# Nanobody design against a Spo0E family phosphatase

The nanobody covers a stretch of helical surface and an adjoining loop on an aspartyl-phosphate phosphatase Spo0E family protein from Bacillaceae. The patch mixes hydrophobic side chains with polar and charged ones. All structures and outcomes here come from a structural model, so they are plausible predictions that no experiment has checked.

Target sequence: MFRIDDPKVGANMNEKLDKEKELWNKINLLREEMVRTAKNKNLDFLDDEVLALSQALNKLLNEYEKLLHEK

Starting nanobody: EVQLVESGGGLVKPGGSLRLSCAASGFTSSIYSMAWFRQAPGKEREFVSKIISNGSTSYADSVKGRFTISRDNAKNSLYLQMNSLRAEDTAVYYCARGSPSGFTIEIIWGQGTLVTVSS

Structure prediction before any mutation:
Amino acid sequence: MFRIDDPKVGANMNEKLDKEKELWNKINLLREEMVRTAKNKNLDFLDDEVLALSQALNKLLNEYEKLLHEK
Amino acid sequence: EVQLVESGGGLVKPGGSLRLSCAASGFTSSIYSMAWFRQAPGKEREFVSKIISNGSTSYADSVKGRFTISRDNAKNSLYLQMNSLRAEDTAVYYCARGSPSGFTIEIIWGQGTLVTVSS
Repeated sequence: MFRIDDPKVGANMNEKLDKEKELWNKINLLREEMVRTAKNKNLDFLDDEVLALSQALNKLLNEYEKLLHEK
Repeated sequence: EVQLVESGGGLVKPGGSLRLSCAASGFTSSIYSMAWFRQAPGKEREFVSKIISNGSTSYADSVKGRFTISRDNAKNSLYLQMNSLRAEDTAVYYCARGSPSGFTIEIIWGQGTLVTVSS
């Protein structure tokens, strides 16, 4: 029988969900900035600023994927 | 799937000219940027020139006035005309294409073509 009512198990699940929400919000804000910057740059997808934002976003996406696959 | 294949590299004397070509296959939309980069031995890859979807071009300061980027949409090809070549232009030249993909920007690279400027 799994220990669903164990306070430490419940607290760990809630902490993970909070981290997921925080990281997902950060991802969405950064993507909005990248899209806005690209539009201001006439859709230059090789612009240094756009690519820097894309790289930062990709790092956050990798972190999010790892978090989703943690127990 | 888009693939990029560079050609036209070779050995040329200082002051000479060379024209690089980049053939794109797996044709995609016209909303993208294309560029030339180069990497000399022991150095980081550096920007040379780009052309974006509206036809605007830009160049690294080191090649302005000597190199000209152009695009032929009918042939799905990107070109780099290199004039007044110098020893410091010796490098592997790469074609690159940047476009949106999912949440981020995807950059597709060719395999490179070697340009050697030497007497």

Numbering runs sequentially along each chain, not by an antibody scheme. The binder's CDR1 and CDR2 meet the target loop from Asn42 to Leu46, where binder Lys50 forms a salt bridge with target Asp44. CDR3 extends over the helices, around target Arg31, Met34 and Ser54. The starting nanobody is the first lead.

## 1. Ser33→Thr + Ile52→Arg

The Ser33→Thr + Ile52→Arg mutant scores below the starting design. In CDR1, Thr33 keeps the hydrogen bond to target Asp44 but loses serine's bond to the Phe45 backbone. In CDR2, Arg52 gains a salt bridge to target Asp44 and gives up packing against Asn42. Binder Ile31 also leaves target Phe45. The new charge pair apparently cannot offset these losses.

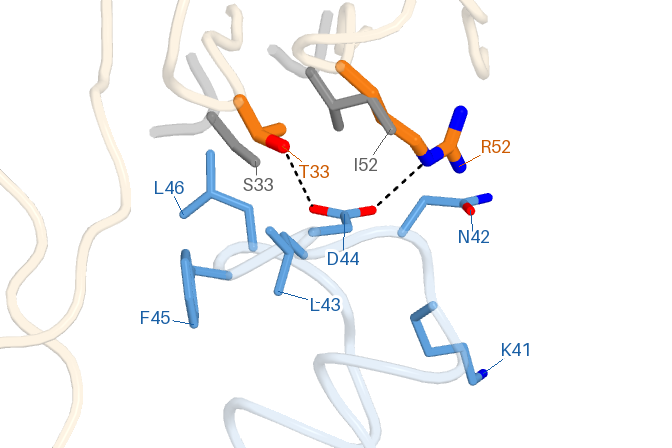
Ser33→Thr + Ile52→Arg beside target Asn42, Asp44 and Phe45, with old side chains gray, new ones orange and target residues blue. Dashes in these pictures mark polar contacts in a single prediction; the description keeps to bonds found in a majority of the models.

## 2. Ser53→Thr + Ile105→Leu

With Ser53→Thr + Ile105→Leu, the nanobody is far less likely to bind, by the model. Ser53 in CDR2 has no lasting contact, whereas Ile105 in CDR3 nestles among target Met34, Phe45, Val50, Leu51 and Ser54. Leucine's different branching may fit poorly there, but the mutant cannot be placed reliably enough to tell.

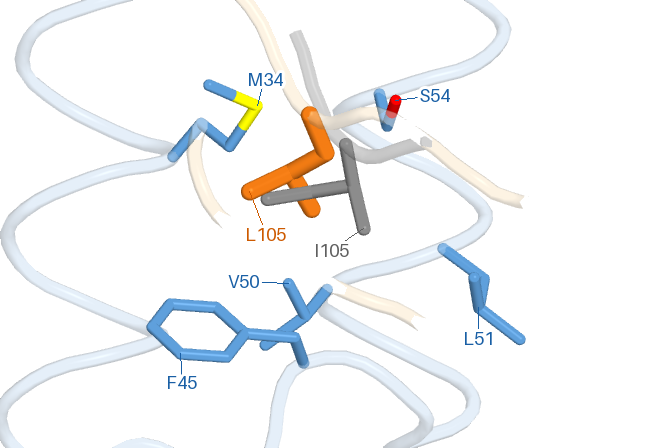
Ile105→Leu among target Met34, Phe45, Val50, Leu51 and Ser54.

## 3. Asn54→Tyr + Thr104→Asn

Asn54→Tyr + Thr104→Asn scores below the current lead. In CDR2, Asn54 only grazes target Asn42, while tyrosine rests against Leu43. In CDR3, Asn104 trades packing against target Asn58 for hydrogen bonds to the side chain and backbone of Ser54. Binder Phe103 gains target Leu57, and binder Ile105 loses Leu51. These contacts do not readily explain the drop.

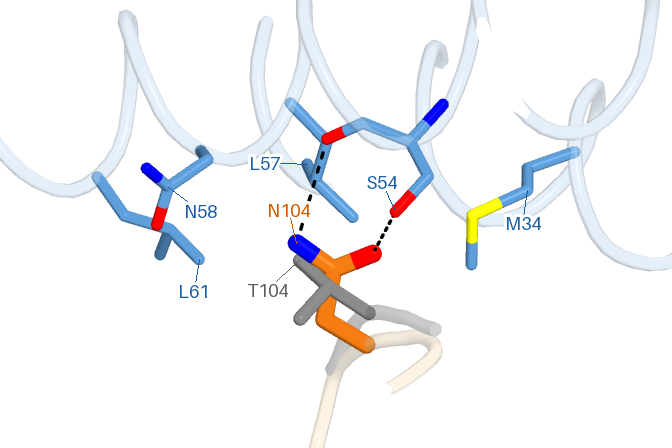
Thr104→Asn near target Ser54, Leu57 and Asn58.

## 4. Thr104→Asp + Ile105→Trp

Pairing Thr104→Asp + Ile105→Trp gives a mutant that scores far below the current lead. Its position on the target is uncertain. Aspartate puts a charge where threonine lay against target Leu57 and Asn58, and tryptophan may be too large for isoleucine's niche. Either could be responsible.

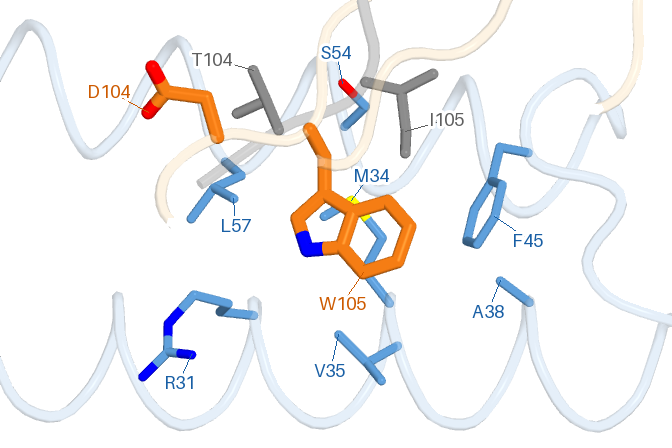
Thr104→Asp + Ile105→Trp with target Met34, Phe45, Ser54 and Leu57.

## 5. Pro100→Leu + Phe103→Met

The Pro100→Leu + Phe103→Met mutant is more likely to bind, by the model, and becomes the current lead. Both swaps lie in CDR3. Leu100 meets target Phe45, as proline did. Met103 retains the backbone hydrogen bond to target Arg31 and packing against Arg31 and Leu61, though here it lacks phenylalanine's contacts with Trp24 and Ile27. Binder Ile31 gains target Leu43. More flexible residues may let CDR3 settle better, but neither swap can be credited alone.

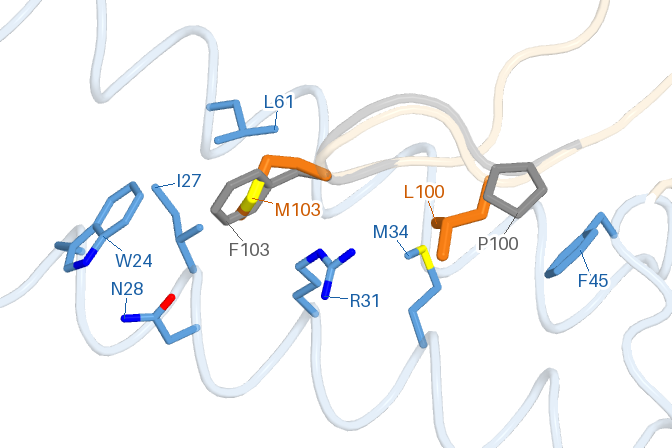
Pro100→Leu + Phe103→Met with target Trp24, Arg31, Phe45 and Leu61.

## 6. Ser99→Thr + Leu100→Tyr

Ser99→Thr + Leu100→Tyr scores below the current lead. Binder position 99 only brushes target Phe45 with either side chain. Tyr100 reaches beyond Phe45 to target Met34 and Val35 and hydrogen-bonds to Arg31. Meanwhile, binder Gly102 and Met103 lose their backbone bonds to that arginine, suggesting that tyrosine competes with its own loop for it.

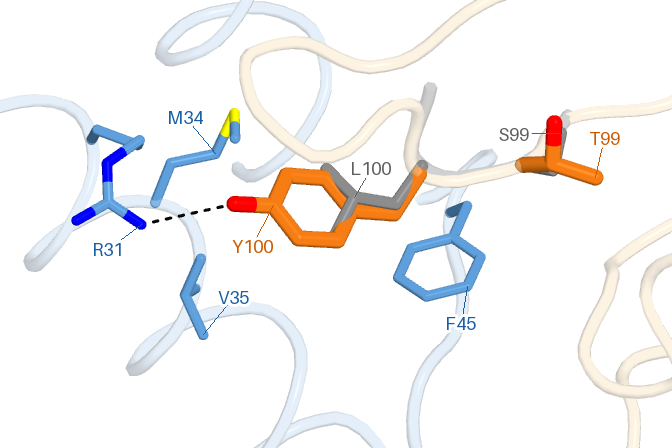
Ser99→Thr + Leu100→Tyr beside target Arg31, Met34, Val35 and Phe45.

## 7. Ile31→Val + Thr104→Asn

Ile31→Val + Thr104→Asn scores above the current lead, and both swaps are carried forward. Val31 in CDR1 preserves isoleucine's packing against target Leu43 and Phe45. Asn104 gives up target Asn58 and again bonds to the side chain and backbone of Ser54, while binder Ile105 loses its own backbone bond to Ser54 and its contact with Leu51. An amide, able to donate and accept hydrogen bonds, plausibly suits this serine. Mutant 3 shares that swap, however, so the partner swap or the revised CDR3 also matters.

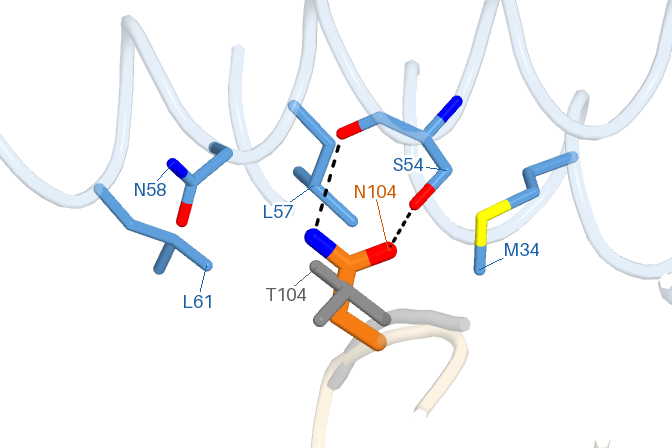
Thr104→Asn beside target Ser54, Leu57 and Asn58.

## 8. Ser33→Thr + Leu100→Val

By the model, Ser33→Thr + Leu100→Val is far less likely to bind than the current lead. Val100 still touches target Phe45, but Thr33 again lacks the hydrogen bond to that residue's backbone. Threonine's extra methyl may hold its hydroxyl at an unsuitable angle, although the shorter valine could contribute too.

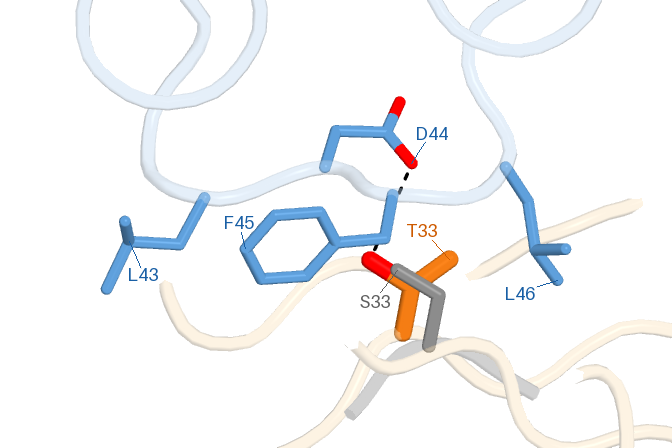
Ser33→Thr next to target Asp44, Phe45 and Leu46.

## 9. Gly102→Arg + Asn104→Val

The Gly102→Arg + Asn104→Val mutant scores far below the current lead. No dependable binding arrangement emerges. In the lead, the Gly102 backbone bonds to target Arg31, so arginine here may bring crowding and charge repulsion. Valine also cannot reproduce asparagine's side-chain bonds to target Ser54.

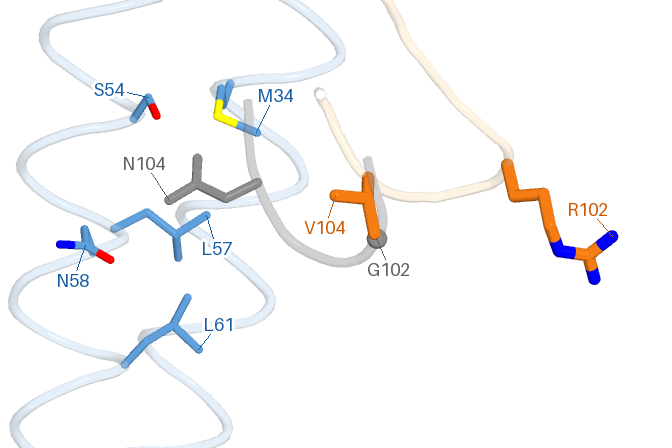
Gly102→Arg + Asn104→Val overlaid on the earlier design's pose, with target Ser54, Leu57 and Asn58.

## 10. Ser33→Thr + Asn104→Thr

Ser33→Thr + Asn104→Thr leaves the nanobody less likely to bind, by the model. Thr104 exchanges asparagine's bonds to target Ser54 for one to Asn58, and binder Ile105 recovers its Leu51 contact and backbone bond to Ser54. Thr33 once more misses the target Phe45 backbone, a recurring loss that makes it a likely contributor.

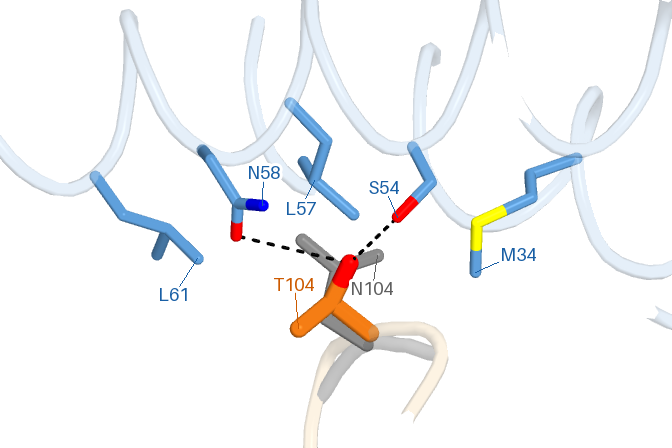
Asn104→Thr near target Ser54, Leu57 and Asn58.

## 11. Ile52→Tyr + Met103→Ser

With Ile52→Tyr + Met103→Ser, the design scores far below the current lead. Tyr52 still rests against target Asp44. Met103 lies against target Trp24 and Arg31 in the lead, whereas serine merely skims Val35. The CDR3 backbone bonds to target Arg31 disappear, and binder Ser33 loses its bond to Asp44 and packing against Leu46. New contacts from binder Ala96 to target Leu46 and binder Ile105 to target Val35 suggest that the whole nanobody shifts.

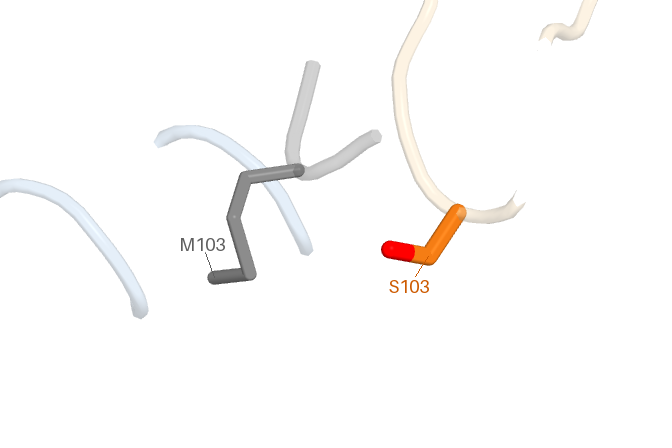
Met103→Ser, with the old binder overlaid on the new pose and no target residue drawn.

## 12. Ser33→Asn + Asn54→Pro

The Ser33→Asn + Asn54→Pro mutant is far less likely to bind, by the model. Its placement is unresolved, so the reasons are tentative. Asparagine may be too long to copy serine's bonds to target Asp44 and Phe45. Proline replaces a residue with little target contact but could distort CDR2.

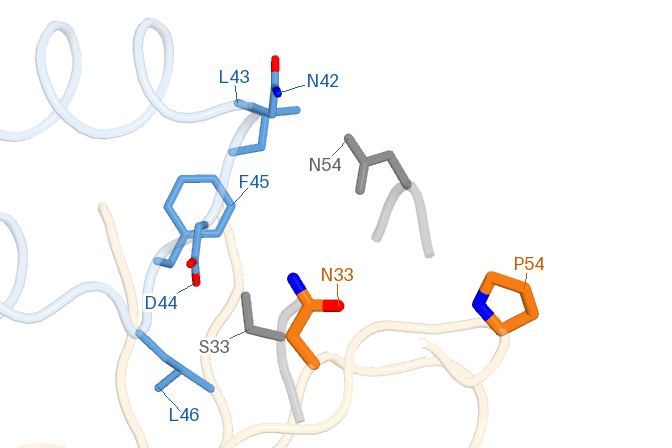
Ser33→Asn + Asn54→Pro along the target loop from Asn42 to Leu46.

## 13. Gly98→Leu + Ile105→Thr

Gly98→Leu + Ile105→Thr scores far below the current lead. The modelled complex is too uncertain to assign contacts. Gly98 in CDR3 lies just within reach of target Phe45 and Leu46, where leucine may lack room. Threonine at 105 would bring a hydroxyl into the largely hydrophobic niche of target Met34, Phe45 and Val50.

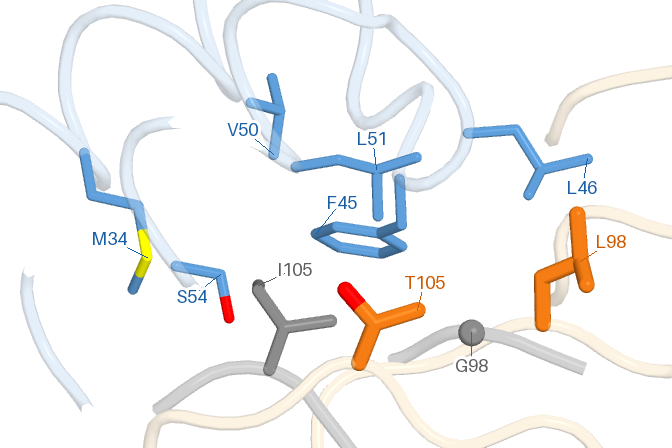
Gly98→Leu + Ile105→Thr with target Met34, Phe45, Leu46 and Val50.

## 14. Ser30→Gly + Ile105→Val

Ser30→Gly + Ile105→Val scores above the current lead and replaces it. Position 30 in CDR1 makes no persistent contact before or after. Val105 keeps target Met34, Phe45 and Ser54 but no longer reaches Val50. The contacts alone do not explain the gain. Valine may fit more easily while preserving isoleucine's nonpolar, β-branched shape, or glycine may relax CDR1.

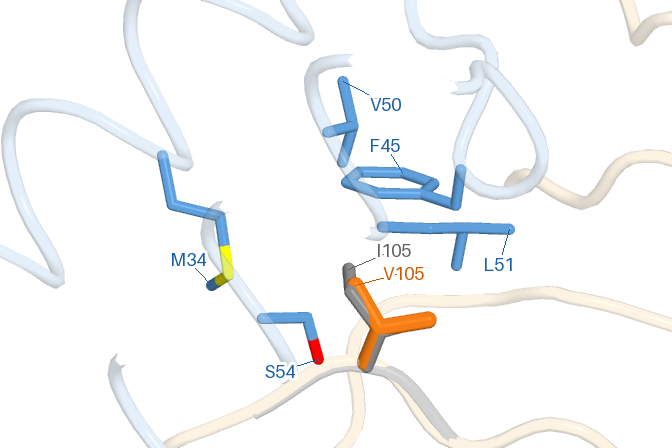
Ile105→Val among target Met34, Phe45, Val50 and Ser54.

## 15. Val31→Arg + Leu100→Tyr

Val31→Arg + Leu100→Tyr scores about level with the current lead, which stays. The binder's new arginine loses valine's contact with target Leu43 and finds no stable partner. Tyr100 again adds target Met34, Val35 and Arg31, bonding to the last as binder Gly102 and Met103 lose their backbone bonds to it. Binder Ser33 also loses its bond to target Phe45. Gains and losses may cancel, though the contacts do not explain the difference from mutant 6.

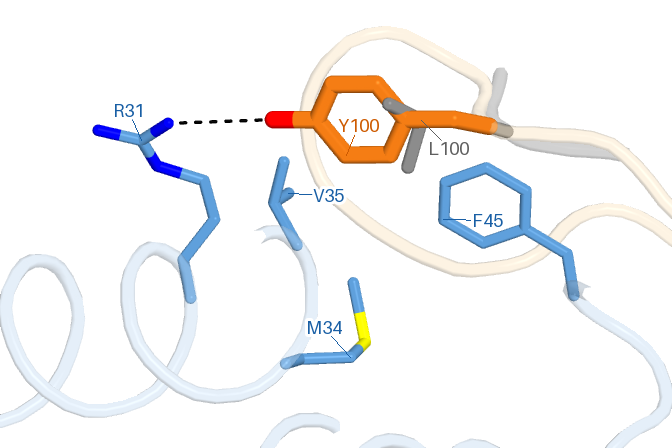
Leu100→Tyr beside target Arg31, Met34, Val35 and Phe45.

## 16. Asn104→Ser + Val105→Gly

After Asn104→Ser + Val105→Gly, the nanobody is far less likely to bind, by the model. Ser104 maintains hydrogen bonds to target Ser54 and adds Asn58. Gly105 gains a backbone bond to target Ser54 but loses all of valine's packing, and binder Ser33 loses its bond to target Phe45. Extra polar contacts seem a poor substitute for filling the hydrophobic niche.

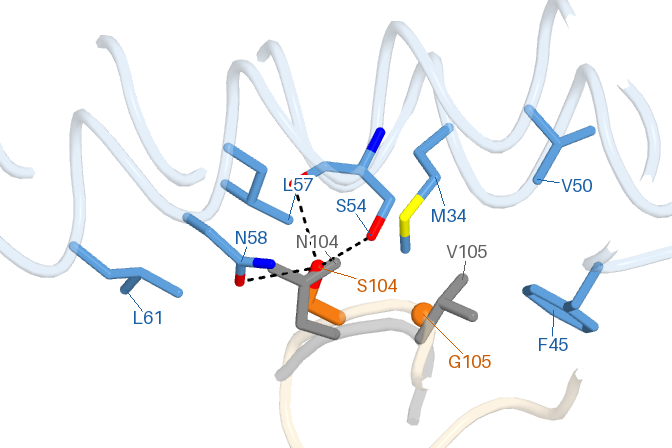
Asn104→Ser + Val105→Gly with target Met34, Phe45, Ser54 and Asn58.

## The final design and what the target wants

Mutant 14 is the overall best and, by the model, is far more likely to bind than the start. It carries Ser30→Gly + Ile31→Val + Pro100→Leu + Phe103→Met + Thr104→Asn + Ile105→Val.

Final sequence: EVQLVESGGGLVKPGGSLRLSCAASGFTSGVYSMAWFRQAPGKEREFVSKIISNGSTSYADSVKGRFTISRDNAKNSLYLQMNSLRAEDTAVYYCARGSLSGMNVEIIWGQGTLVTVSS

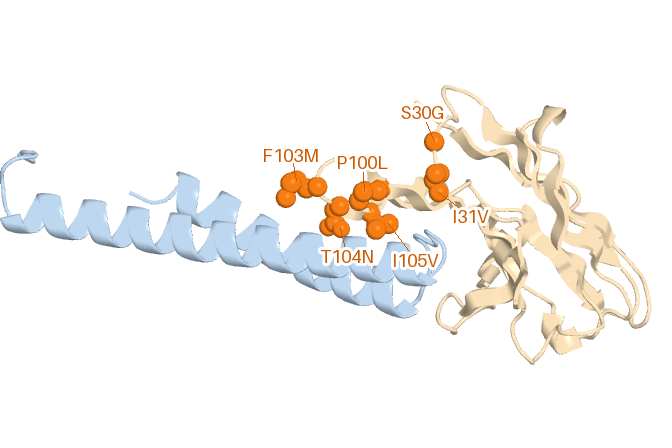
The final complex, with the target pale blue, the binder pale orange and side chains that differ from the start as orange spheres.

At the target loop, the predictions favor a small hydroxyl side chain, binder Ser33, bonding to both Asp44 and the Phe45 backbone. Binder Lys50 supplies the salt bridge, while aliphatic residues at binder positions 31, 52, 100 and 107 cover target Leu43, Asp44, Phe45 and Leu46, respectively.

On the helices, they favor binder Gly102 and a long nonpolar Met103, whose backbones hold target Arg31. Binder Asn104 offers an amide to target Ser54, and a β-branched hydrophobic residue at 105, valine or isoleucine, sits against target Met34 and Phe45.

The predictions disfavor designs with threonine or asparagine at binder position 33, bulk at 98 or 102, serine at 103, aspartate or valine at 104, or leucine, tryptophan, threonine or glycine at 105. Tyrosine at 100 adds contacts without improving either mutant that carries it. Because the swaps come in pairs, each single-position preference remains an inference.